Scientist: The target is a bacterial winged helix-turn-helix domain-containing protein: MITQQIGENAGKIWKVIDENGVMDIPGLTKETNLDEQQILLAIGWLSREGKICHFNIDNNWKVQLIY

The starting nanobody, numbered sequentially along its chain, is: QVQLVESGGGLVQAGGSLRLSCAVSGRTDSIRYIGWFRQAPGKEREFVATIYWKSGNALYADSVKGRFTISRDTAKNMVFLQMNSLKIEDTALYYCAVRDRGSRGTVAEAARYAYWGQGTQVTVSS

Structure prediction before any mutation:
Amino acid sequence: MITQQIGENAGKIWKVIDENGVMDIPGLTKETNLDEQQILLAIGWLSREGKICHFNIDNNWKVQLIY
Amino acid sequence: QVQLVESGGGLVQAGGSLRLSCAVSGRTDSIRYIGWFRQAPGKEREFVATIYWKSGNALYADSVKGRFTISRDTAKNMVFLQMNSLKIEDTALYYCAVRDRGSRGTVAEAARYAYWGQGTQVTVSS
Repeated sequence: MITQQIGENAGKIWKVIDENGVMDIPGLTKETNLDEQQILLAIGWLSREGKICHFNIDNNWKVQLIY
Repeated sequence: QVQLVESGGGLVQAGGSLRLSCAVSGRTDSIRYIGWFRQAPGKEREFVATIYWKSGNALYADSVKGRFTISRDTAKNMVFLQMNSLKIEDTALYYCAVRDRGSRGTVAEAARYAYWGQGTQVTVSS
């Protein structure tokens, strides 16, 4: 189901960010082979759980974990 | 407790280079990022660069991107800042700082770094 898939993708992205540190969307695409839509949904999932925060450097959107 | 000692500051002409070092000791198992910040007289502390301890991946402020390189040596518990093409506006007291596991906010926010060194002065002359 789509909800389960979003949760599984959130887990993949969490692990990738935990391994690499701060990332942007192109980096997440490369590391996970998920498309941008899947990544954005997973980021939303992590944001609701309070596990991720967002910021911009030079208009480049970054994500990082909160533990 | 984590202790941080910066070194490598000095006086350099514009266009020159310096390499800063940060020795990290104490309890290091919770370290996530080690960053460099700088403070010029009358200004607030400014983010320069940070490195993710686990991967070595780096993030830079726009003002230094392409000129500065942050790196680490995990065997020696050291972080370095190679500063090339130095400008007069790079003159500042440079601090290294540790962001640990429990930190809130972003890696670019000085208030979110738990431990700080005393700083090393970099002075760029014309």

Colleague: Every structure and binding effect here is a computed prediction, not a measurement.

Scientist: What does the replacement Y52->H do in the nanobody's CDR2?

Colleague: Predicted affinity is lower. Tyrosine lies along target residues D18 to G21 and hydrogen-bonds to the D18 backbone. The shorter histidine reaches only N20 and G21, which probably explains the drop.

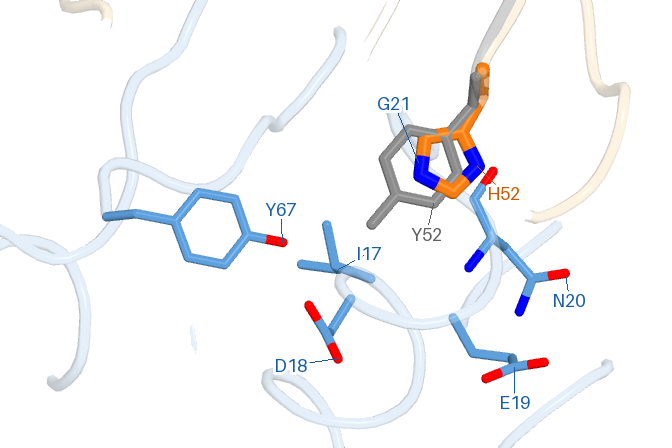
Y52->H beside target residues I17 to G21, with the old side chain gray, the new one orange and the target blue. Each close-up shows one of several predicted models, with close polar atoms joined by dashes; only those that persist from model to model count as bonds in the text.

Scientist: And S55->P, in the same loop?

Colleague: It is predicted to be severely damaging. Serine rests against the target's N20 and hydrogen-bonds to its backbone. With proline, the model finds no reliable binding arrangement, perhaps because the rigid ring distorts the loop.

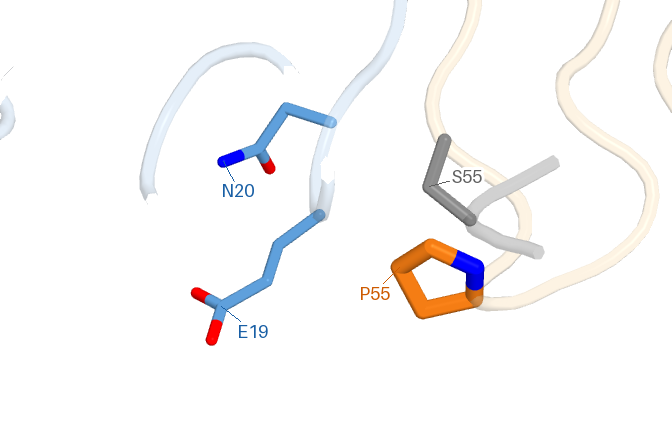
S55->P near target residues E19 and N20.

Scientist: What about R101->D in CDR3?

Colleague: That is predicted to be advantageous, and it becomes the parent. Arginine leans on the target's Y67, while aspartate has no lasting contact. The benefit may be indirect: the binder's G102 gains a backbone hydrogen bond with Y67, and its R104 settles against the target's I66.

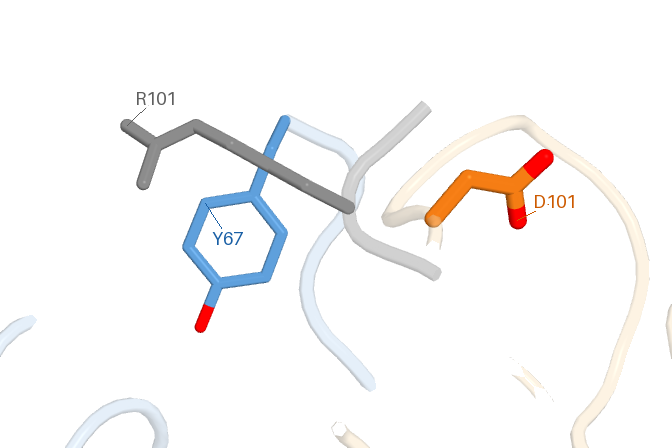
R101->D near the target's Y67.

Scientist: How does Y52->H fare on this parent?

Colleague: Predicted affinity is lower, so tyrosine stays. Histidine finds a hydrogen bond to the target's G21 backbone but gives up D18 and E19, and the binder's G102 loses its bond to Y67.

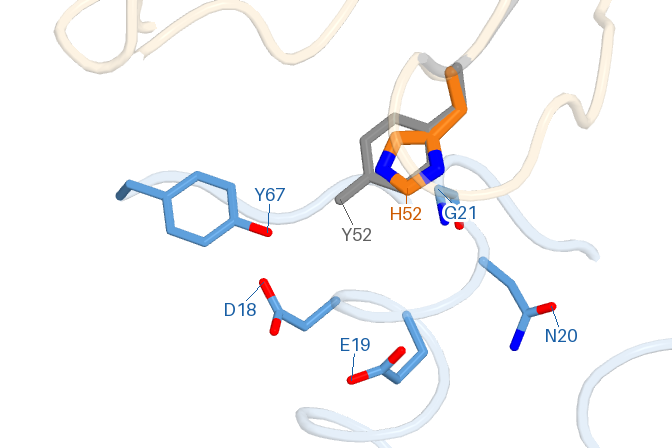
Y52->H beside target residues D18 to G21.

Scientist: What happens with Y33->F in CDR1?

Colleague: The replacement is predicted to be damaging. Phenylalanine sits against the target's G21 and V22 but lacks the hydroxyl for tyrosine's hydrogen bond to the V22 backbone. The binder's S55 also lets go of N20, and either loss could contribute.

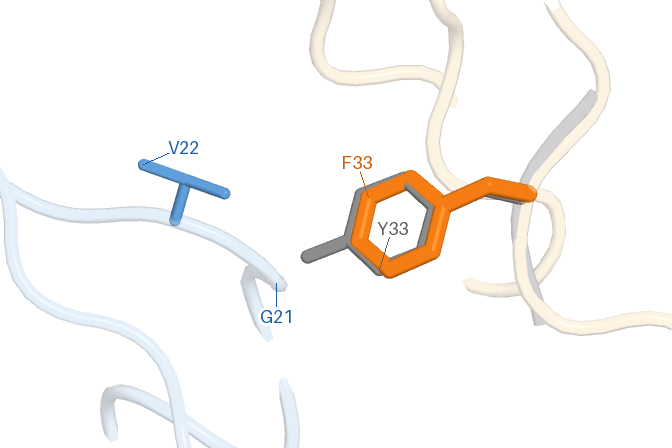
Y33->F beside target residues G21 and V22.

Scientist: And A108->I in CDR3?

Colleague: Predicted affinity is higher, making this the parent. Alanine only grazes the target's I57, whereas isoleucine reaches its F55, as the binder's V107 now does too. Covering that aromatic ring with hydrocarbon plausibly helps. The binder's R32 also gains a salt bridge to D18 and a hydrogen bond to Y67.

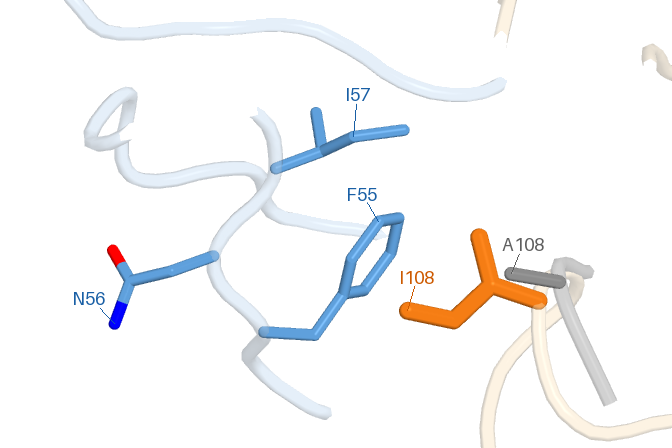
A108->I beside target residues F55, N56 and I57.

Scientist: What does R99->Y do, also in CDR3?

Colleague: It is predicted to be advantageous and is carried forward. Arginine hardly meets the target's Q64, while tyrosine hydrogen-bonds to it, a likely source of the gain. The binder's V107 shifts its packing from V22 to Q64.

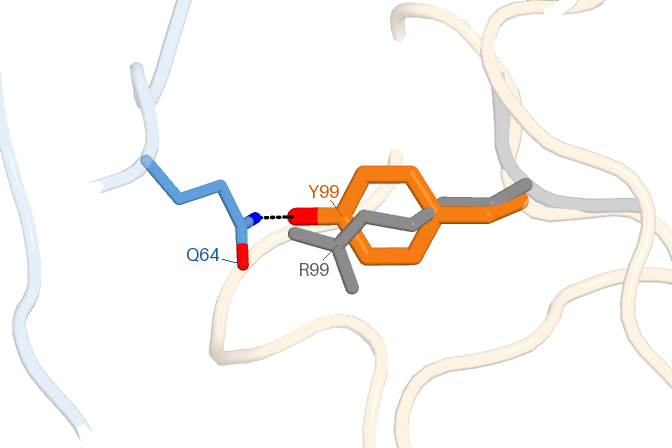
R99->Y beside the target's Q64.

Scientist: What about V107->R?

Colleague: Predicted affinity is far lower. This CDR3 residue keeps its backbone hydrogen bond to the target's Q64 but exchanges F55 for V22. A long, charged side chain probably suits this hydrophobic surface much less than compact valine.

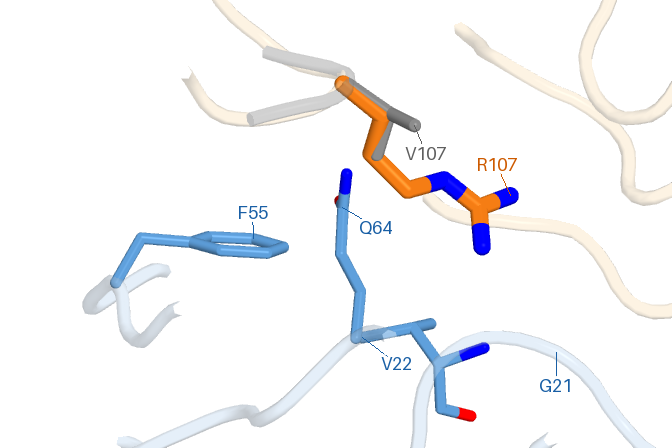
V107->R among target residues V22, F55 and Q64.

Scientist: And Y33->K?

Colleague: This is predicted to be very damaging. Tyrosine's packing and hydrogen bond at the target's V22 both go, and lysine merely brushes Y67. The binder's K54 also loses its salt bridge to D18. A flexible, charged chain seems a poor substitute for a ring here.

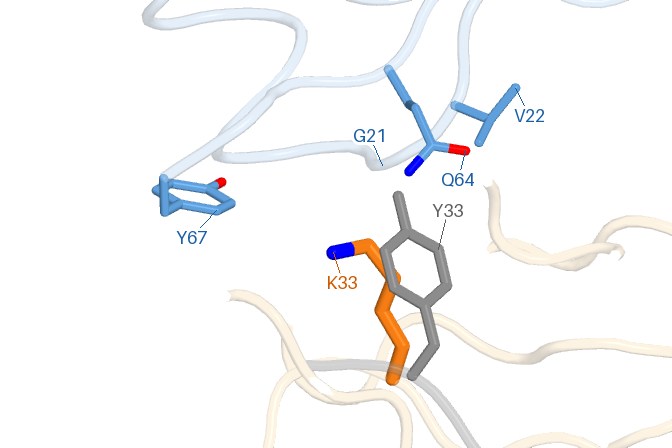
Y33->K near target residues V22, Q64 and Y67.

Scientist: What if a trial combines L59->E in CDR2 with Y99->N and I108->W?

Colleague: Predicted affinity falls sharply. Glutamate forms a salt bridge with the target's K62 but abandons leucine's packing on F55 and I57. Asparagine loses the bond to Q64. Tryptophan spreads across V22, F55, I57 and K62, while the binder's V107 comes off F55 and Q64. Crowding or lost packing could be responsible, but no replacement can be singled out.

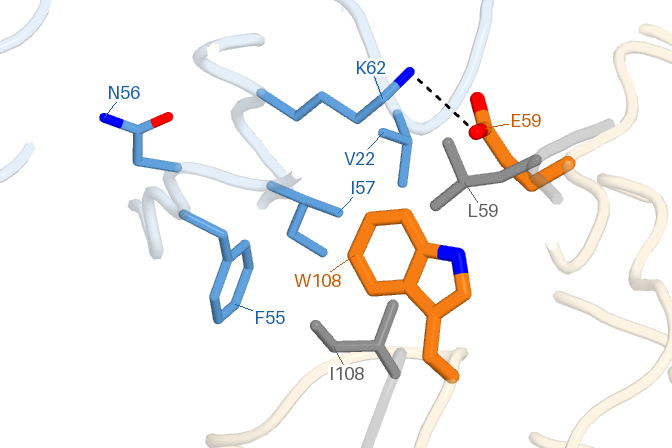
I108->W and L59->E among target residues V22, F55, I57 and K62.

Scientist: How about N57->R in CDR2?

Colleague: It is predicted to be tolerated, and the parent stands. Asparagine's hydrogen bond to the target's N20 backbone gives way to arginine lying against N20, so that bond appears dispensable.

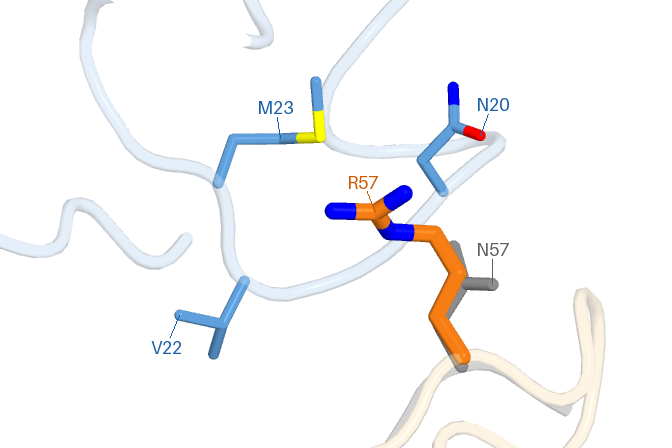
N57->R near target residues N20, V22 and M23.

Scientist: And K54->F, in the same loop?

Colleague: Predicted affinity is about the same, so lysine remains. It forms salt bridges with the target's D18 and E19, whereas phenylalanine makes no stable contact. Such charge pairs may add little when water competes for them.

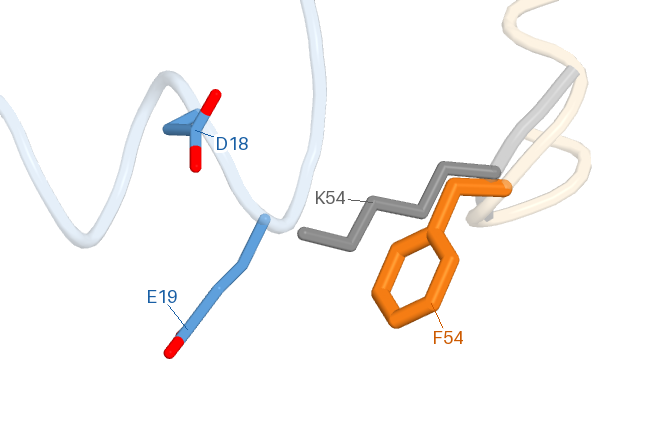
K54->F near target residues D18 and E19.

Scientist: What about I34->M in CDR1, with G105->L and I108->E in CDR3?

Colleague: Together they are predicted to be highly damaging. Position 34 stays off the target with either residue. Leucine loses glycine's backbone hydrogen bond to the target's Q64, and glutamate loses isoleucine's packing on F55 and I57. Bulk at 105 and charge at 108 are both plausible causes, but this trial cannot separate the replacements.

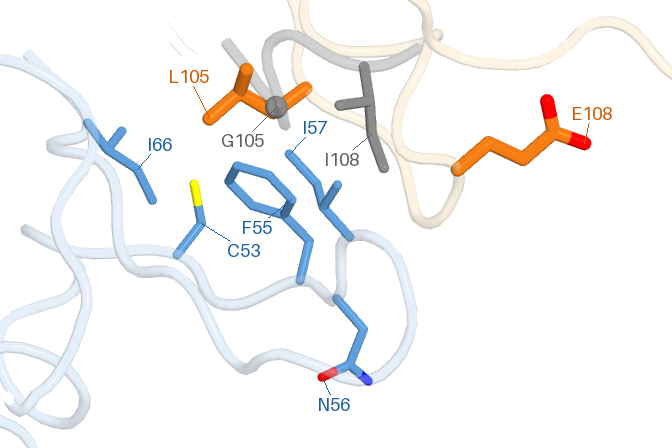
G105->L and I108->E near target residues F55, I57 and I66.

Scientist: What does R32->Y do in CDR1?

Colleague: The replacement is predicted to be tolerated, leaving the parent unchanged. Tyrosine still rests on the target's Y67, without arginine's hydrogen bond to it or salt bridge to D18. Those polar links appear to matter little.

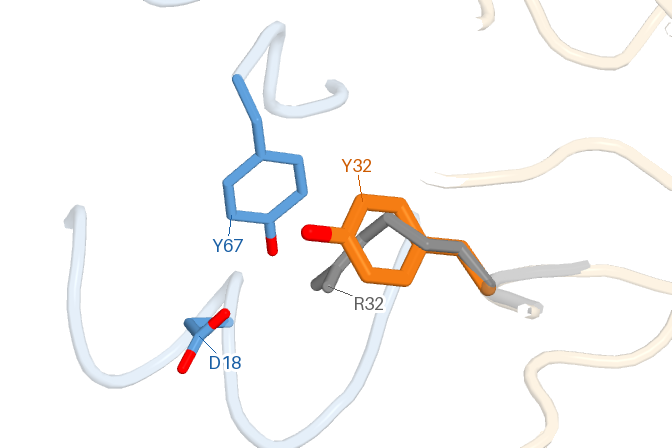
R32->Y near target residues D18 and Y67.

Scientist: And R32->T, Y33->W and I108->V together?

Colleague: Predicted affinity is lower. Threonine loses the target's D18 and Y67. Tryptophan covers G21 and V22 without tyrosine's hydrogen bond, and the smaller valine keeps F55 but not I57. Several small losses may add up, though their shares are unknown.

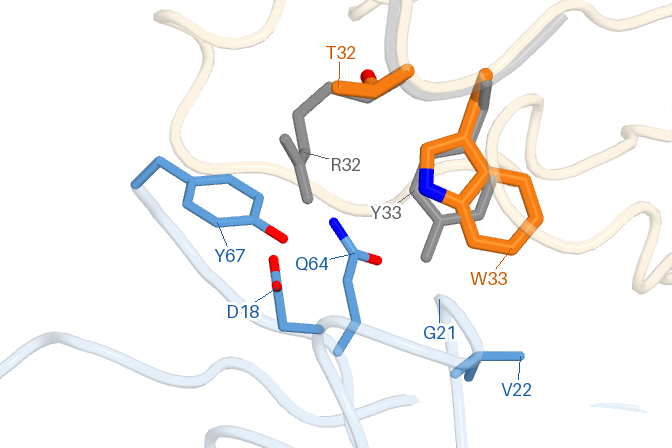
Y33->W and R32->T near target residues D18, G21, V22 and Y67.

Scientist: What about Y33->F and Y52->H with R112->A in CDR3?

Colleague: The combination is predicted to be advantageous and becomes the parent. Phenylalanine lies on the target's G21 and V22, without the V22 hydrogen bond. Histidine gives up D18 and E19, keeps N20 and G21, and bonds to the G21 backbone. Position 112 has no steady contact before or after, while the binder's D101 now meets Y67.

The contacts do not explain the gain. Y33->F and Y52->H each lower predicted affinity alone on earlier parents, but R112->A is never tried alone, so it cannot take the credit.

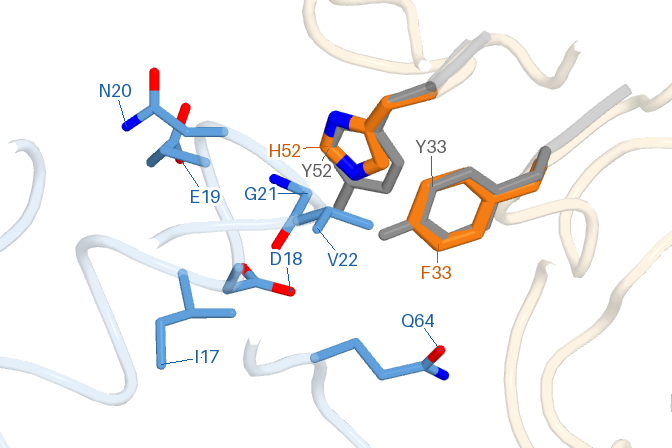
Y52->H and Y33->F beside target residues D18 to V22.

Scientist: And D101->T?

Colleague: Predicted affinity is essentially unchanged, so aspartate stays. Both side chains rest against the target's Y67, suggesting that negative charge is not required here.

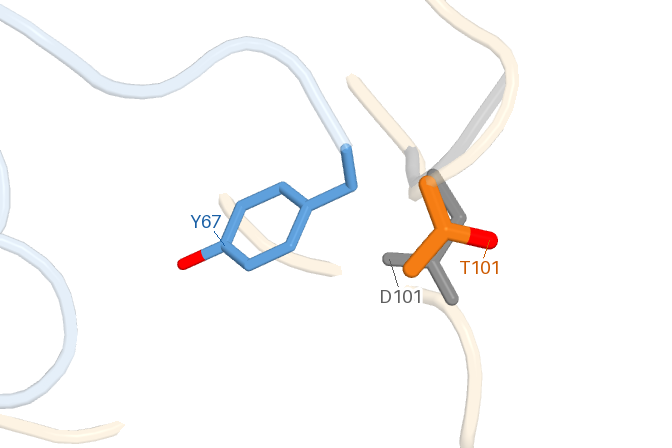
D101->T beside the target's Y67.

Scientist: Which design comes out best overall?

Colleague: The one carrying Y33->F, Y52->H, R99->Y, R101->D, A108->I and R112->A. Its predicted affinity is far higher than the starting nanobody's, and its interface is confidently modelled.

Its sequence is: QVQLVESGGGLVQAGGSLRLSCAVSGRTDSIRFIGWFRQAPGKEREFVATIHWKSGNALYADSVKGRFTISRDTAKNMVFLQMNSLKIEDTALYYCAVYDDGSRGTVIEAAAYAYWGQGTQVTVSS

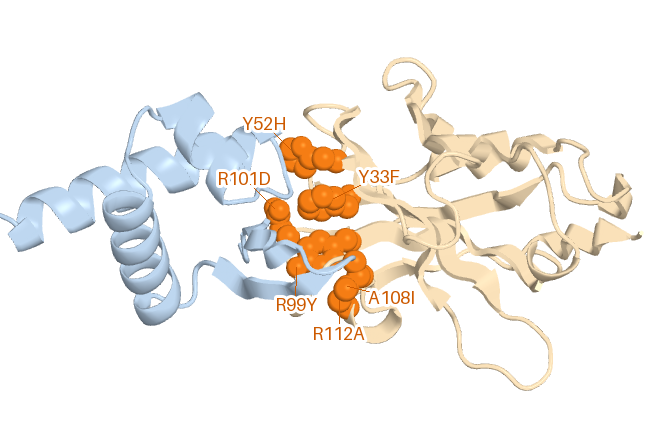
The final complex, with the target pale blue, the binder pale orange and side chains that differ from the start as orange spheres.

Scientist: So what does this target want from a binder?

Colleague: The predictions favor hydrophobic cover for the target's strand residues F55 and I57, supplied by the binder's L59, V107 and I108. They favor hydrogen bonds to the target's Q64, from tyrosine at 99 and the backbone of G105 and V107. Around the target's N20 to V22, they favor rings at binder positions 33 and 52: tyrosines in earlier parents, or phenylalanine and histidine together alongside A112. Near the target's Y67, aspartate or threonine serves at 101, and arginine or tyrosine at 32.

Salt bridges to the target's D18 and E19 appear optional. The replacements to avoid are proline at 55, lysine at 33 and arginine at 107. Acidic residues at 59 or 108 and bulk at 105 or 108 also look unfavorable, though that evidence comes only from combined replacements.